A protein surface that mixes charged side chains with exposed nonpolar ones poses a chemical problem: a binder has to cover the greasy parts while making up for the water it strips from the polar ones. Our example is a site built largely of helices and strands on a class I SAM-dependent methyltransferase from Streptomyces, and our binder is a nanobody.

Here is the target: MNVTETIEFLRSNALTFSARPGKLEVVHTMASRVEAAGVPGIFLEAGVAMGGSAIVIARTKARDRPLRLYDVFAMMPPPGDRDDEKSHADHTALLEGVVGREADRIYLEHSGDLLAFTRENMRRVGIDPDEAGIGFVKGLYEDTLRVDEPVAFAHIDCDWYDSVRLCVERIADRISPGGIVLFDDYVVYDGCRRAVHEWLGRDDRFRVIHADRTLAVQRTAG

And here is the starting nanobody: QVQLQESGGGLVQAGGSLRLSCAASGNLSGIIIMGWYRQAPGKEREFVAGIENSGLTDYADSVKGRFTISRDNAKNTVYLQMNSLKPEDTAVYYCAVMRLDLSPSPRNAFYWGQGTQVTVSS

Co-folded model of the target and the binder:
Amino acid sequence: MNVTETIEFLRSNALTFSARPGKLEVVHTMASRVEAAGVPGIFLEAGVAMGGSAIVIARTKARDRPLRLYDVFAMMPPPGDRDDEKSHADHTALLEGVVGREADRIYLEHSGDLLAFTRENMRRVGIDPDEAGIGFVKGLYEDTLRVDEPVAFAHIDCDWYDSVRLCVERIADRISPGGIVLFDDYVVYDGCRRAVHEWLGRDDRFRVIHADRTLAVQRTAG
Amino acid sequence: QVQLQESGGGLVQAGGSLRLSCAASGNLSGIIIMGWYRQAPGKEREFVAGIENSGLTDYADSVKGRFTISRDNAKNTVYLQMNSLKPEDTAVYYCAVMRLDLSPSPRNAFYWGQGTQVTVSS
């Protein structure tokens, strides 16, 4: 199964919140650029849920490229005080089951053990979650996201201000020159956008290489 | 290739108001957001307010309800209305533009103005 077929499978089975074309394709494109350039380090994703984008990353990476997947693998935590009313309303709607998309319903149905569900979804597309260099790291980012090796590609899909800010604090110094950080929620969630703006206002090592529904930044050589 | 010119800074008493302006010129293609950052002596530069092309705005918690950002797209100018000023608002205020950079000579995510001093006396 190639990447295009993989994305079609995920969308057809509502195993991704990225049903509209664009977001998953950008995930593939950015990870591919990193692989083509031979950028050293691991791949990582913060915010895995049902495994949609994680599966695209796993299909795209070189077999021996380590991929670390960070999530609570359960119902997503609530937004904080620094997230807007839309963020809180979206989370409340999901928590109460007042949602209109099939992906939301499937997520809620499996929210008791998303880790097992994500691993099974990988098998359904022919990815062995125990072989392809994939590591699952269950828990809060405060407790688990500690990276002491280079990072070549990071997909930040954890929605809320505090989560995005923490991820950046923990990984920014680890991004190899030429490495890419992709922010899934840059347009949709104010808290993500604010965390990114605060970081980039203090960090001169990155340039913006993509800005269409998501934001990708690349570590410059200098 | 983006030039940013701030104006409107100055000395004001606590509780007063100032309006900052920032005119952008040069290569304005690919602008994502225009906004304001500030830096007090001995502190890191911090985000104050930003406005996207869509009109969506964002504010630091310390200024919400007191500061308002707006933009005149025809003039490529962004404004920061600062009301109920406090001594802790004293800083150099920088206009900032984030723009898409696909150039062969990579640059930082932000272009910066020269800054304008705002001083709030107690």

Residues are numbered sequentially along each chain, without an antibody numbering scheme. Every structure is a model, and every verdict on binding is a prediction drawn from it, with nothing measured. Each step modifies the current lead, the best design so far.

## Step 1: D101Y

We begin with D101Y in the binder's CDR3, where the aspartate's backbone hydrogen-bonds to the backbone of target V208. The change is predicted to destabilize the complex severely, so the starting design remains the current lead. The variant cannot be placed reliably on the target, which leaves no contacts to explain why.

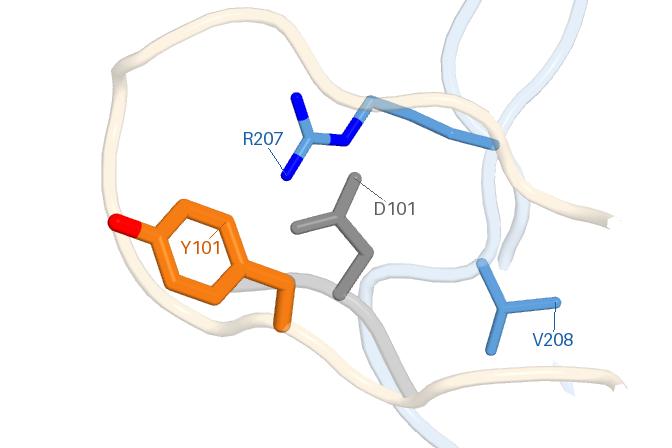
Binder change D101Y is shown with target R207 and V208, with the old side chain in gray, the new one in orange and target residues in blue. These views use one predicted model apiece and draw its polar contacts as dashes; the text goes by what most predictions agree on, which may be fewer bonds.

## Step 2: I33T/L56F/L100V

Next comes I33T/L56F/L100V. Binder I33 rests against target H197, L56 grazes target R193, and L100 lies across target V208, I209 and H210. The predicted effect is strongly negative, and we keep none of it. Again the binding geometry is uncertain. Shrinking the side chains at 33 and 100 may remove useful nonpolar surface, but we cannot single out a change.

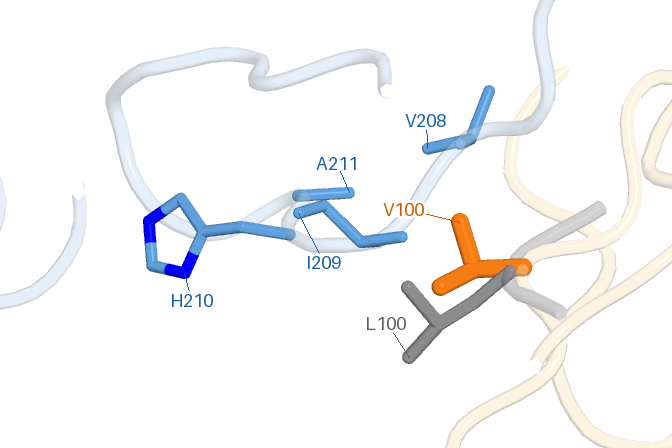
L100V is shown with target V208, I209, H210 and A211, with the variant overlaid on the earlier design's pose.

## Step 3: E52L

In CDR2, E52L replaces a glutamate that forms a salt bridge with R193, on a target helix. Predicted binding is greatly improved, and this becomes the current lead.

Leucine now leans against R193, while binder D58 moves its salt bridge from target R194 to R193. Why might that help? Arginine has a hydrocarbon stem as well as a charged tip. Leucine can probably sit beside it without the cost of dehydrating a carboxylate, and the charge still finds a partner in D58.

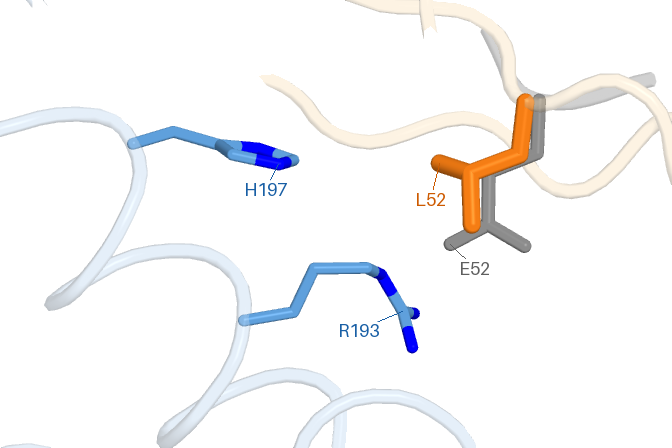
E52L is shown with target R193 and H197.

## Step 4: L56I

Binder L56 also rests on target R193 in the current lead, and L56I moves its branch point closer to the backbone. Predicted binding is essentially unchanged, so leucine stays. Isoleucine only brushes R193, suggesting that close contact here contributes little.

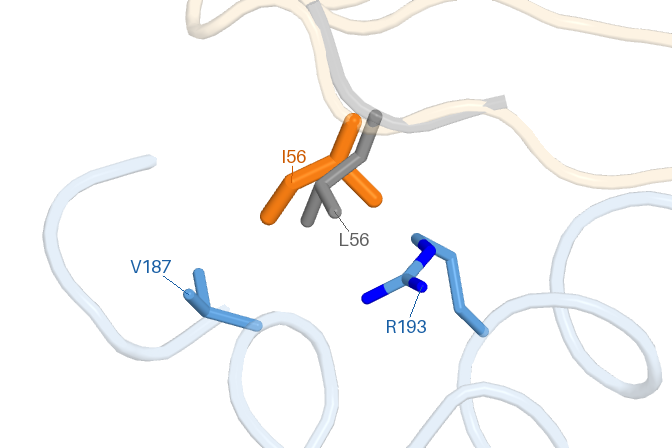
L56I appears beside target V187 and R193.

## Step 5: I33M

In CDR1, I33M alters the side chain lying against target H197. This is predicted to stabilize the complex, and we carry it forward with E52L.

Methionine keeps the H197 contact. Around it, binder Y37 now presses against H197 too, and binder M98 reaches target Y186. A flexible, unbranched side chain may let its neighbors settle more closely onto the helices.

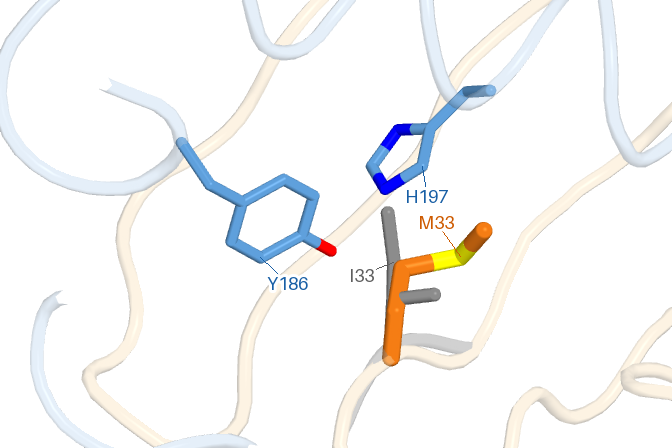
I33M is drawn with target Y186 and H197.

## Step 6: I32M/D58Q/D101V

Now consider I32M/D58Q/D101V. Binder I32 touches target V208 and A211. D58 pairs with target R193 and touches R194, but sits near the like charge of D190. D101 lies against target R207 and makes backbone hydrogen bonds to R207 and V208. The combination is predicted to be very damaging, and the current lead stands.

M32 adds contacts with target Y186 and L215, Q58 hydrogen-bonds to target D190 and H197, and V101 keeps the backbone bonds. However, the R193 salt bridge is gone, binder M98 leaves Y186 and H197, and binder L102 leaves target I209. The losses may outweigh the gains, though no single change can be blamed.

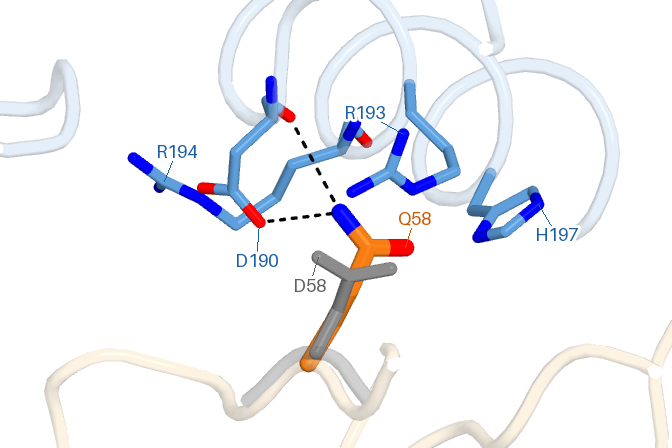
D58Q is shown among target D190, R193, R194 and H197.

## Step 7: D101T

D101T changes only the aspartate that runs alongside target R207 and V208. It is predicted to be tolerated, without a real gain, so we retain D101. Threonine preserves the backbone bond to V208 while giving up the R207 contacts, and binder L102 again leaves target I209. Backbone pairing may matter more here than the side chain.

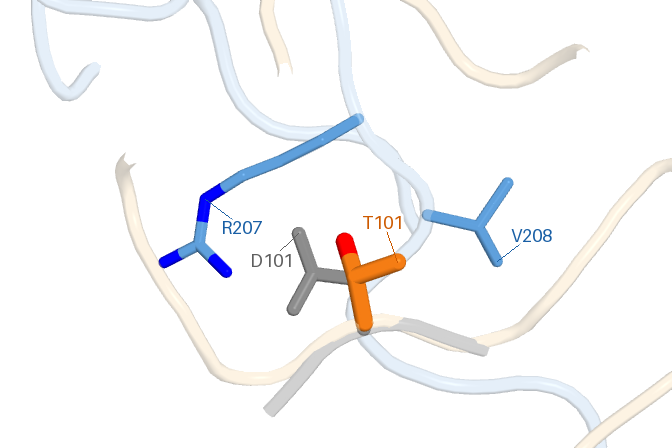
D101T appears with target R207 and V208.

## Step 8: D58E/P106Q/A109W

With D58E/P106Q/A109W, we lengthen the acid paired with target R193 and alter CDR3. There, binder P106 contacts target R207 and T220, while A109 touches target L200 and pairs backbone to backbone with target F206. Predicted binding is sharply reduced, and the set is dropped.

E58 keeps the salt bridge and adds a hydrogen bond to target H197, while Q106 only skims R207. W109 lies over F206, R207 and T220 and still bonds to the F206 backbone, but the original backbone pairing and the L200 contact are gone. A bulky indole could be displacing the loop, although the other changes may share responsibility.

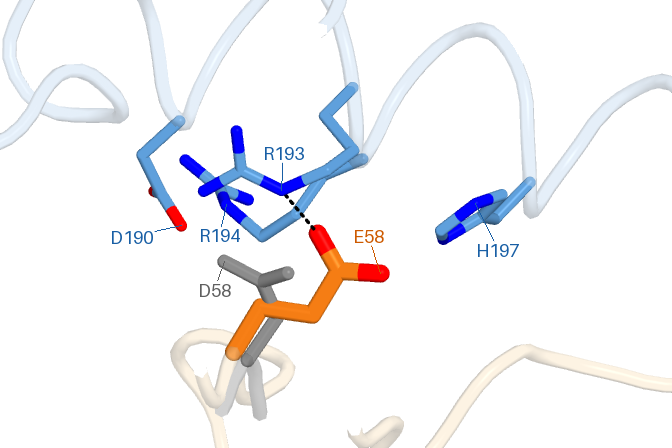
D58E is drawn with target D190, R193, R194 and H197.

## Step 9: I32F

I32F puts an aromatic ring where the binder's isoleucine meets target V208 and A211. The predicted effect is neutral, and the current lead holds. Phenylalanine also reaches target Y186 and L215, but binder Y37, E44 and L56 lose some contact with the target helices. Gains in one area seem to be offset in another.

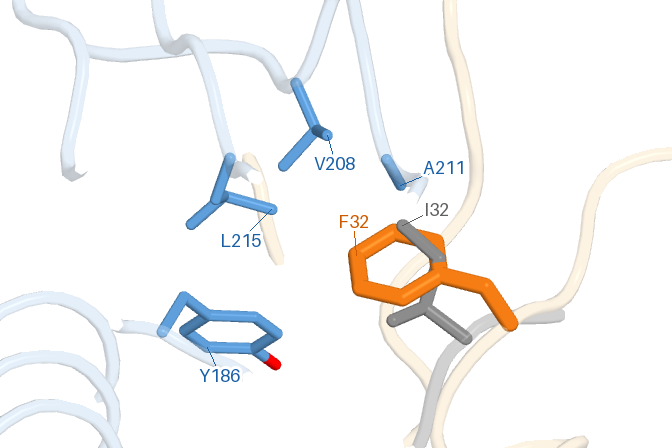
I32F is shown with target Y186, V208, A211 and L215.

## Step 10: D101Y

We return to D101Y, now in a binder carrying E52L/I33M, where the aspartate touches target R207 and its backbone bonds to R207 and V208. This time predicted binding is about the same, and D101 stays.

Tyrosine lies against R207 and preserves the V208 backbone bond. The change was predicted to be very damaging in step 1, so perhaps a better fit on the helices now holds the nanobody in place. A substitution's effect can depend on the rest of the design.

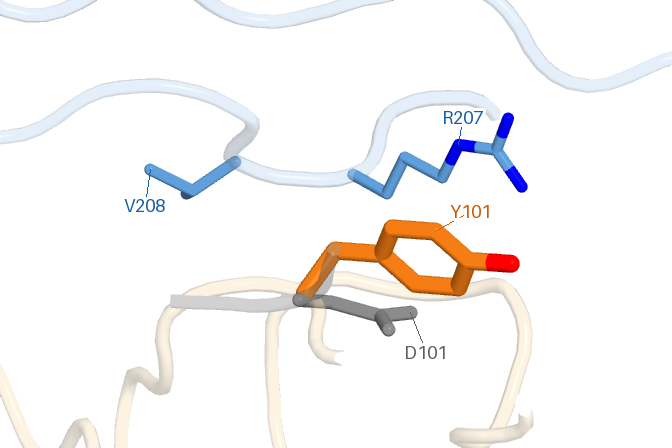
D101Y is drawn beside target R207 and V208.

## Step 11: M33N/L100F/R107Q

M33N/L100F/R107Q involves binder M33, on target H197; L100, across target V208, I209 and H210; and R107, in glancing contact with target F206, R207 and T220. Together they are predicted to destabilize the complex greatly, and none is kept.

No dependable bound arrangement emerges. As in step 2, position 33 turns polar while L100 is reshaped, which suggests that at least one of these positions is sensitive without telling us which.

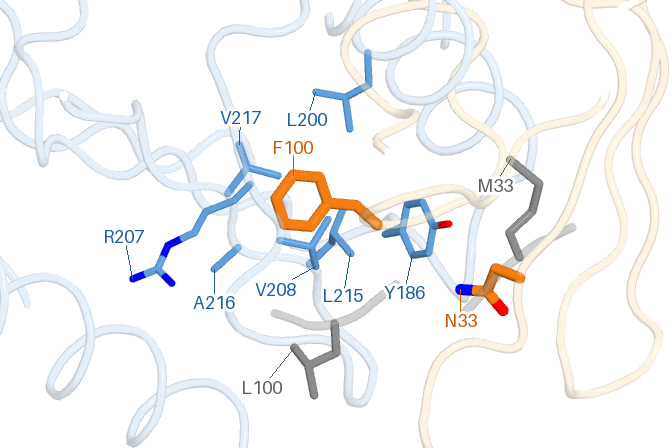
L100F and M33N are shown with target Y186, L200, R207, V208, L215, A216 and V217, with the variant superimposed on the earlier design's pose.

## Step 12: L102K

L102K places a charge where the binder's leucine touches target I209. The change is predicted to be tolerated but no better, so the current lead keeps leucine. Lysine makes no lasting contact with the target. As steps 7 and 10 also suggest, this contact with I209 appears dispensable.

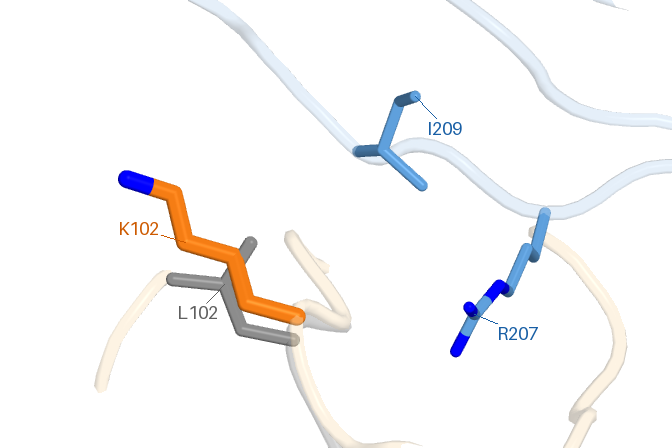
L102K appears with target R207 and I209.

## Step 13: L52V/M98W/P106Q

Next is L52V/M98W/P106Q. Binder L52 leans on target R193, M98 nestles among target Y186, H197, V208 and L215, and P106 meets target R207 and T220. The predicted effect is negative, so we leave these behind.

V52 touches Y186 instead of R193, and Q106 scarcely reaches R207. W98 keeps H197 but otherwise shifts to target V196 and L200. Tryptophan may be too large for the space methionine occupied, though this step does not isolate it.

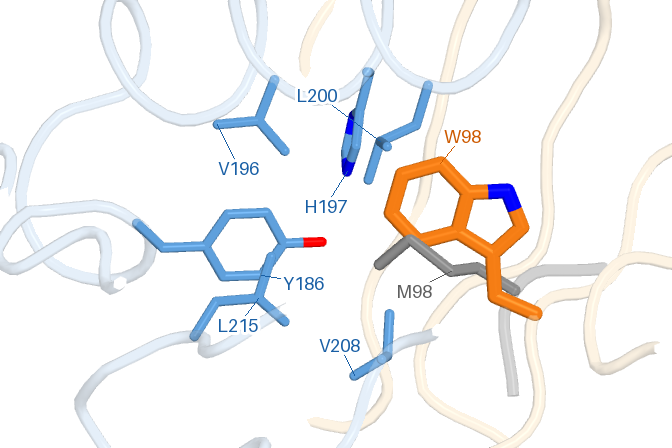
M98W is shown among target Y186, V196, H197, L200, V208 and L215.

## Step 14: L52V

Now take L52V alone, shortening the side chain next to target R193. Predicted binding is effectively unchanged, and L52 remains.

Valine makes only faint contact with target Y186, R193 and H197. The gain in step 3 therefore probably owes more to removing glutamate than to leucine's particular fit. The loss in step 13 likely involves M98W, P106Q or the combination of changes.

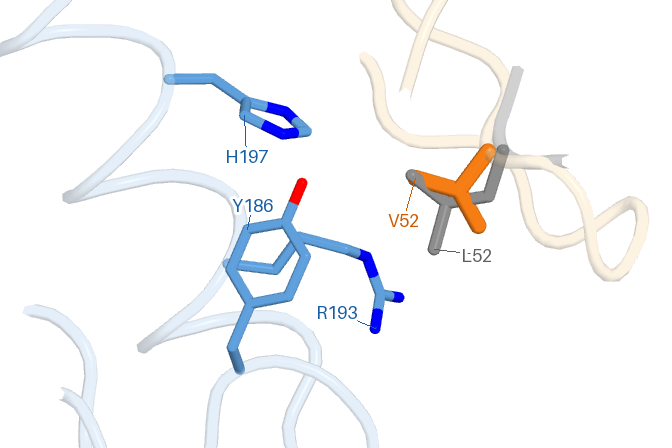
L52V is drawn with target Y186, R193 and H197.

## Step 15: M98L/P106G/F110M

M98L/P106G/F110M falls entirely within CDR3. Binder M98 contacts target Y186, H197, V208 and L215, P106 contacts target R207 and T220, and F110 rests on target L200. The set is predicted to be advantageous and gives us a new current lead.

L98 retains only V208, G106 hardly meets R207 and T220, M110 stays on L200, and binder N108 leaves target D204. These sparser contacts do not explain the gain. Glycine and the reshaped side chains might relieve loop strain, but the credit belongs to the set.

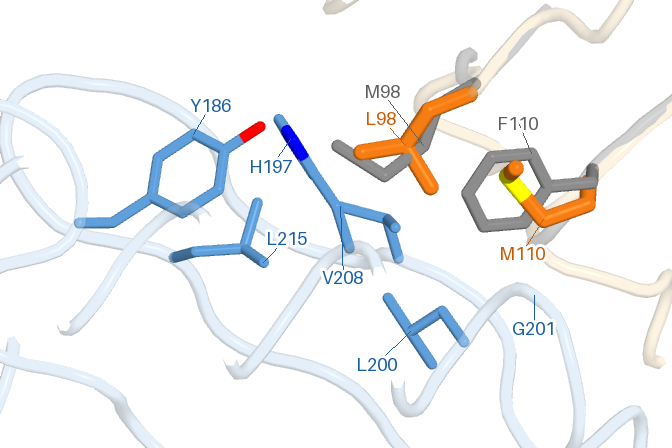
M98L and F110M are shown with target Y186, H197, L200, G201, V208 and L215.

## What the predictions favor

The best design overall carries I33M/E52L/M98L/P106G/F110M. Its interface is modeled with confidence, and its predicted binding is greatly improved over the start.

Here is its sequence: QVQLQESGGGLVQAGGSLRLSCAASGNLSGIIMMGWYRQAPGKEREFVAGILNSGLTDYADSVKGRFTISRDNAKNTVYLQMNSLKPEDTAVYYCAVLRLDLSPSGRNAMYWGQGTQVTVSS

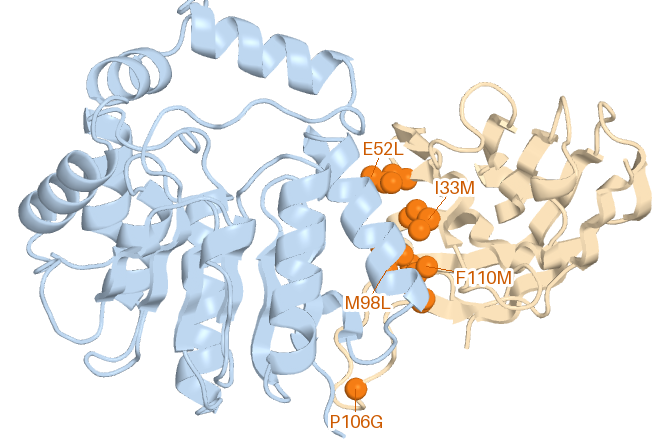
The whole final complex is shown with the target in pale blue, the binder in pale orange and the side chains that differ from the start as orange spheres.

So what does this target want? Along its helices, the predictions favor an uncharged aliphatic residue, leucine or valine, at binder position 52, and methionine at 33 against target H197. Salt bridges remain from binder D58, E44 and D61 to target R193, R202 and R82, respectively, and framework residues Y37, F47 and W112 cover the helical surface, though none of these residues is tested alone.

Along the strands, the favored design pairs the backbones of binder 101 and 109 with target V208 and F206. Medium-sized nonpolar side chains at binder 32, 98 and 100 gather around V208, with methionine at 110 on nearby target L200. Positions 32, 56 and 102 allow some variation, as does 101 once E52L/I33M is present.

The predictions argue most clearly against glutamate at 52, despite its salt bridge. More tentatively, because these changes appear only in combinations, they disfavor polar residues at 33, replacing D58 or L100, glutamine at 106, and tryptophan at 98 or 109. Extra bulk and extra contacts are no guarantee of better predicted binding on this surface.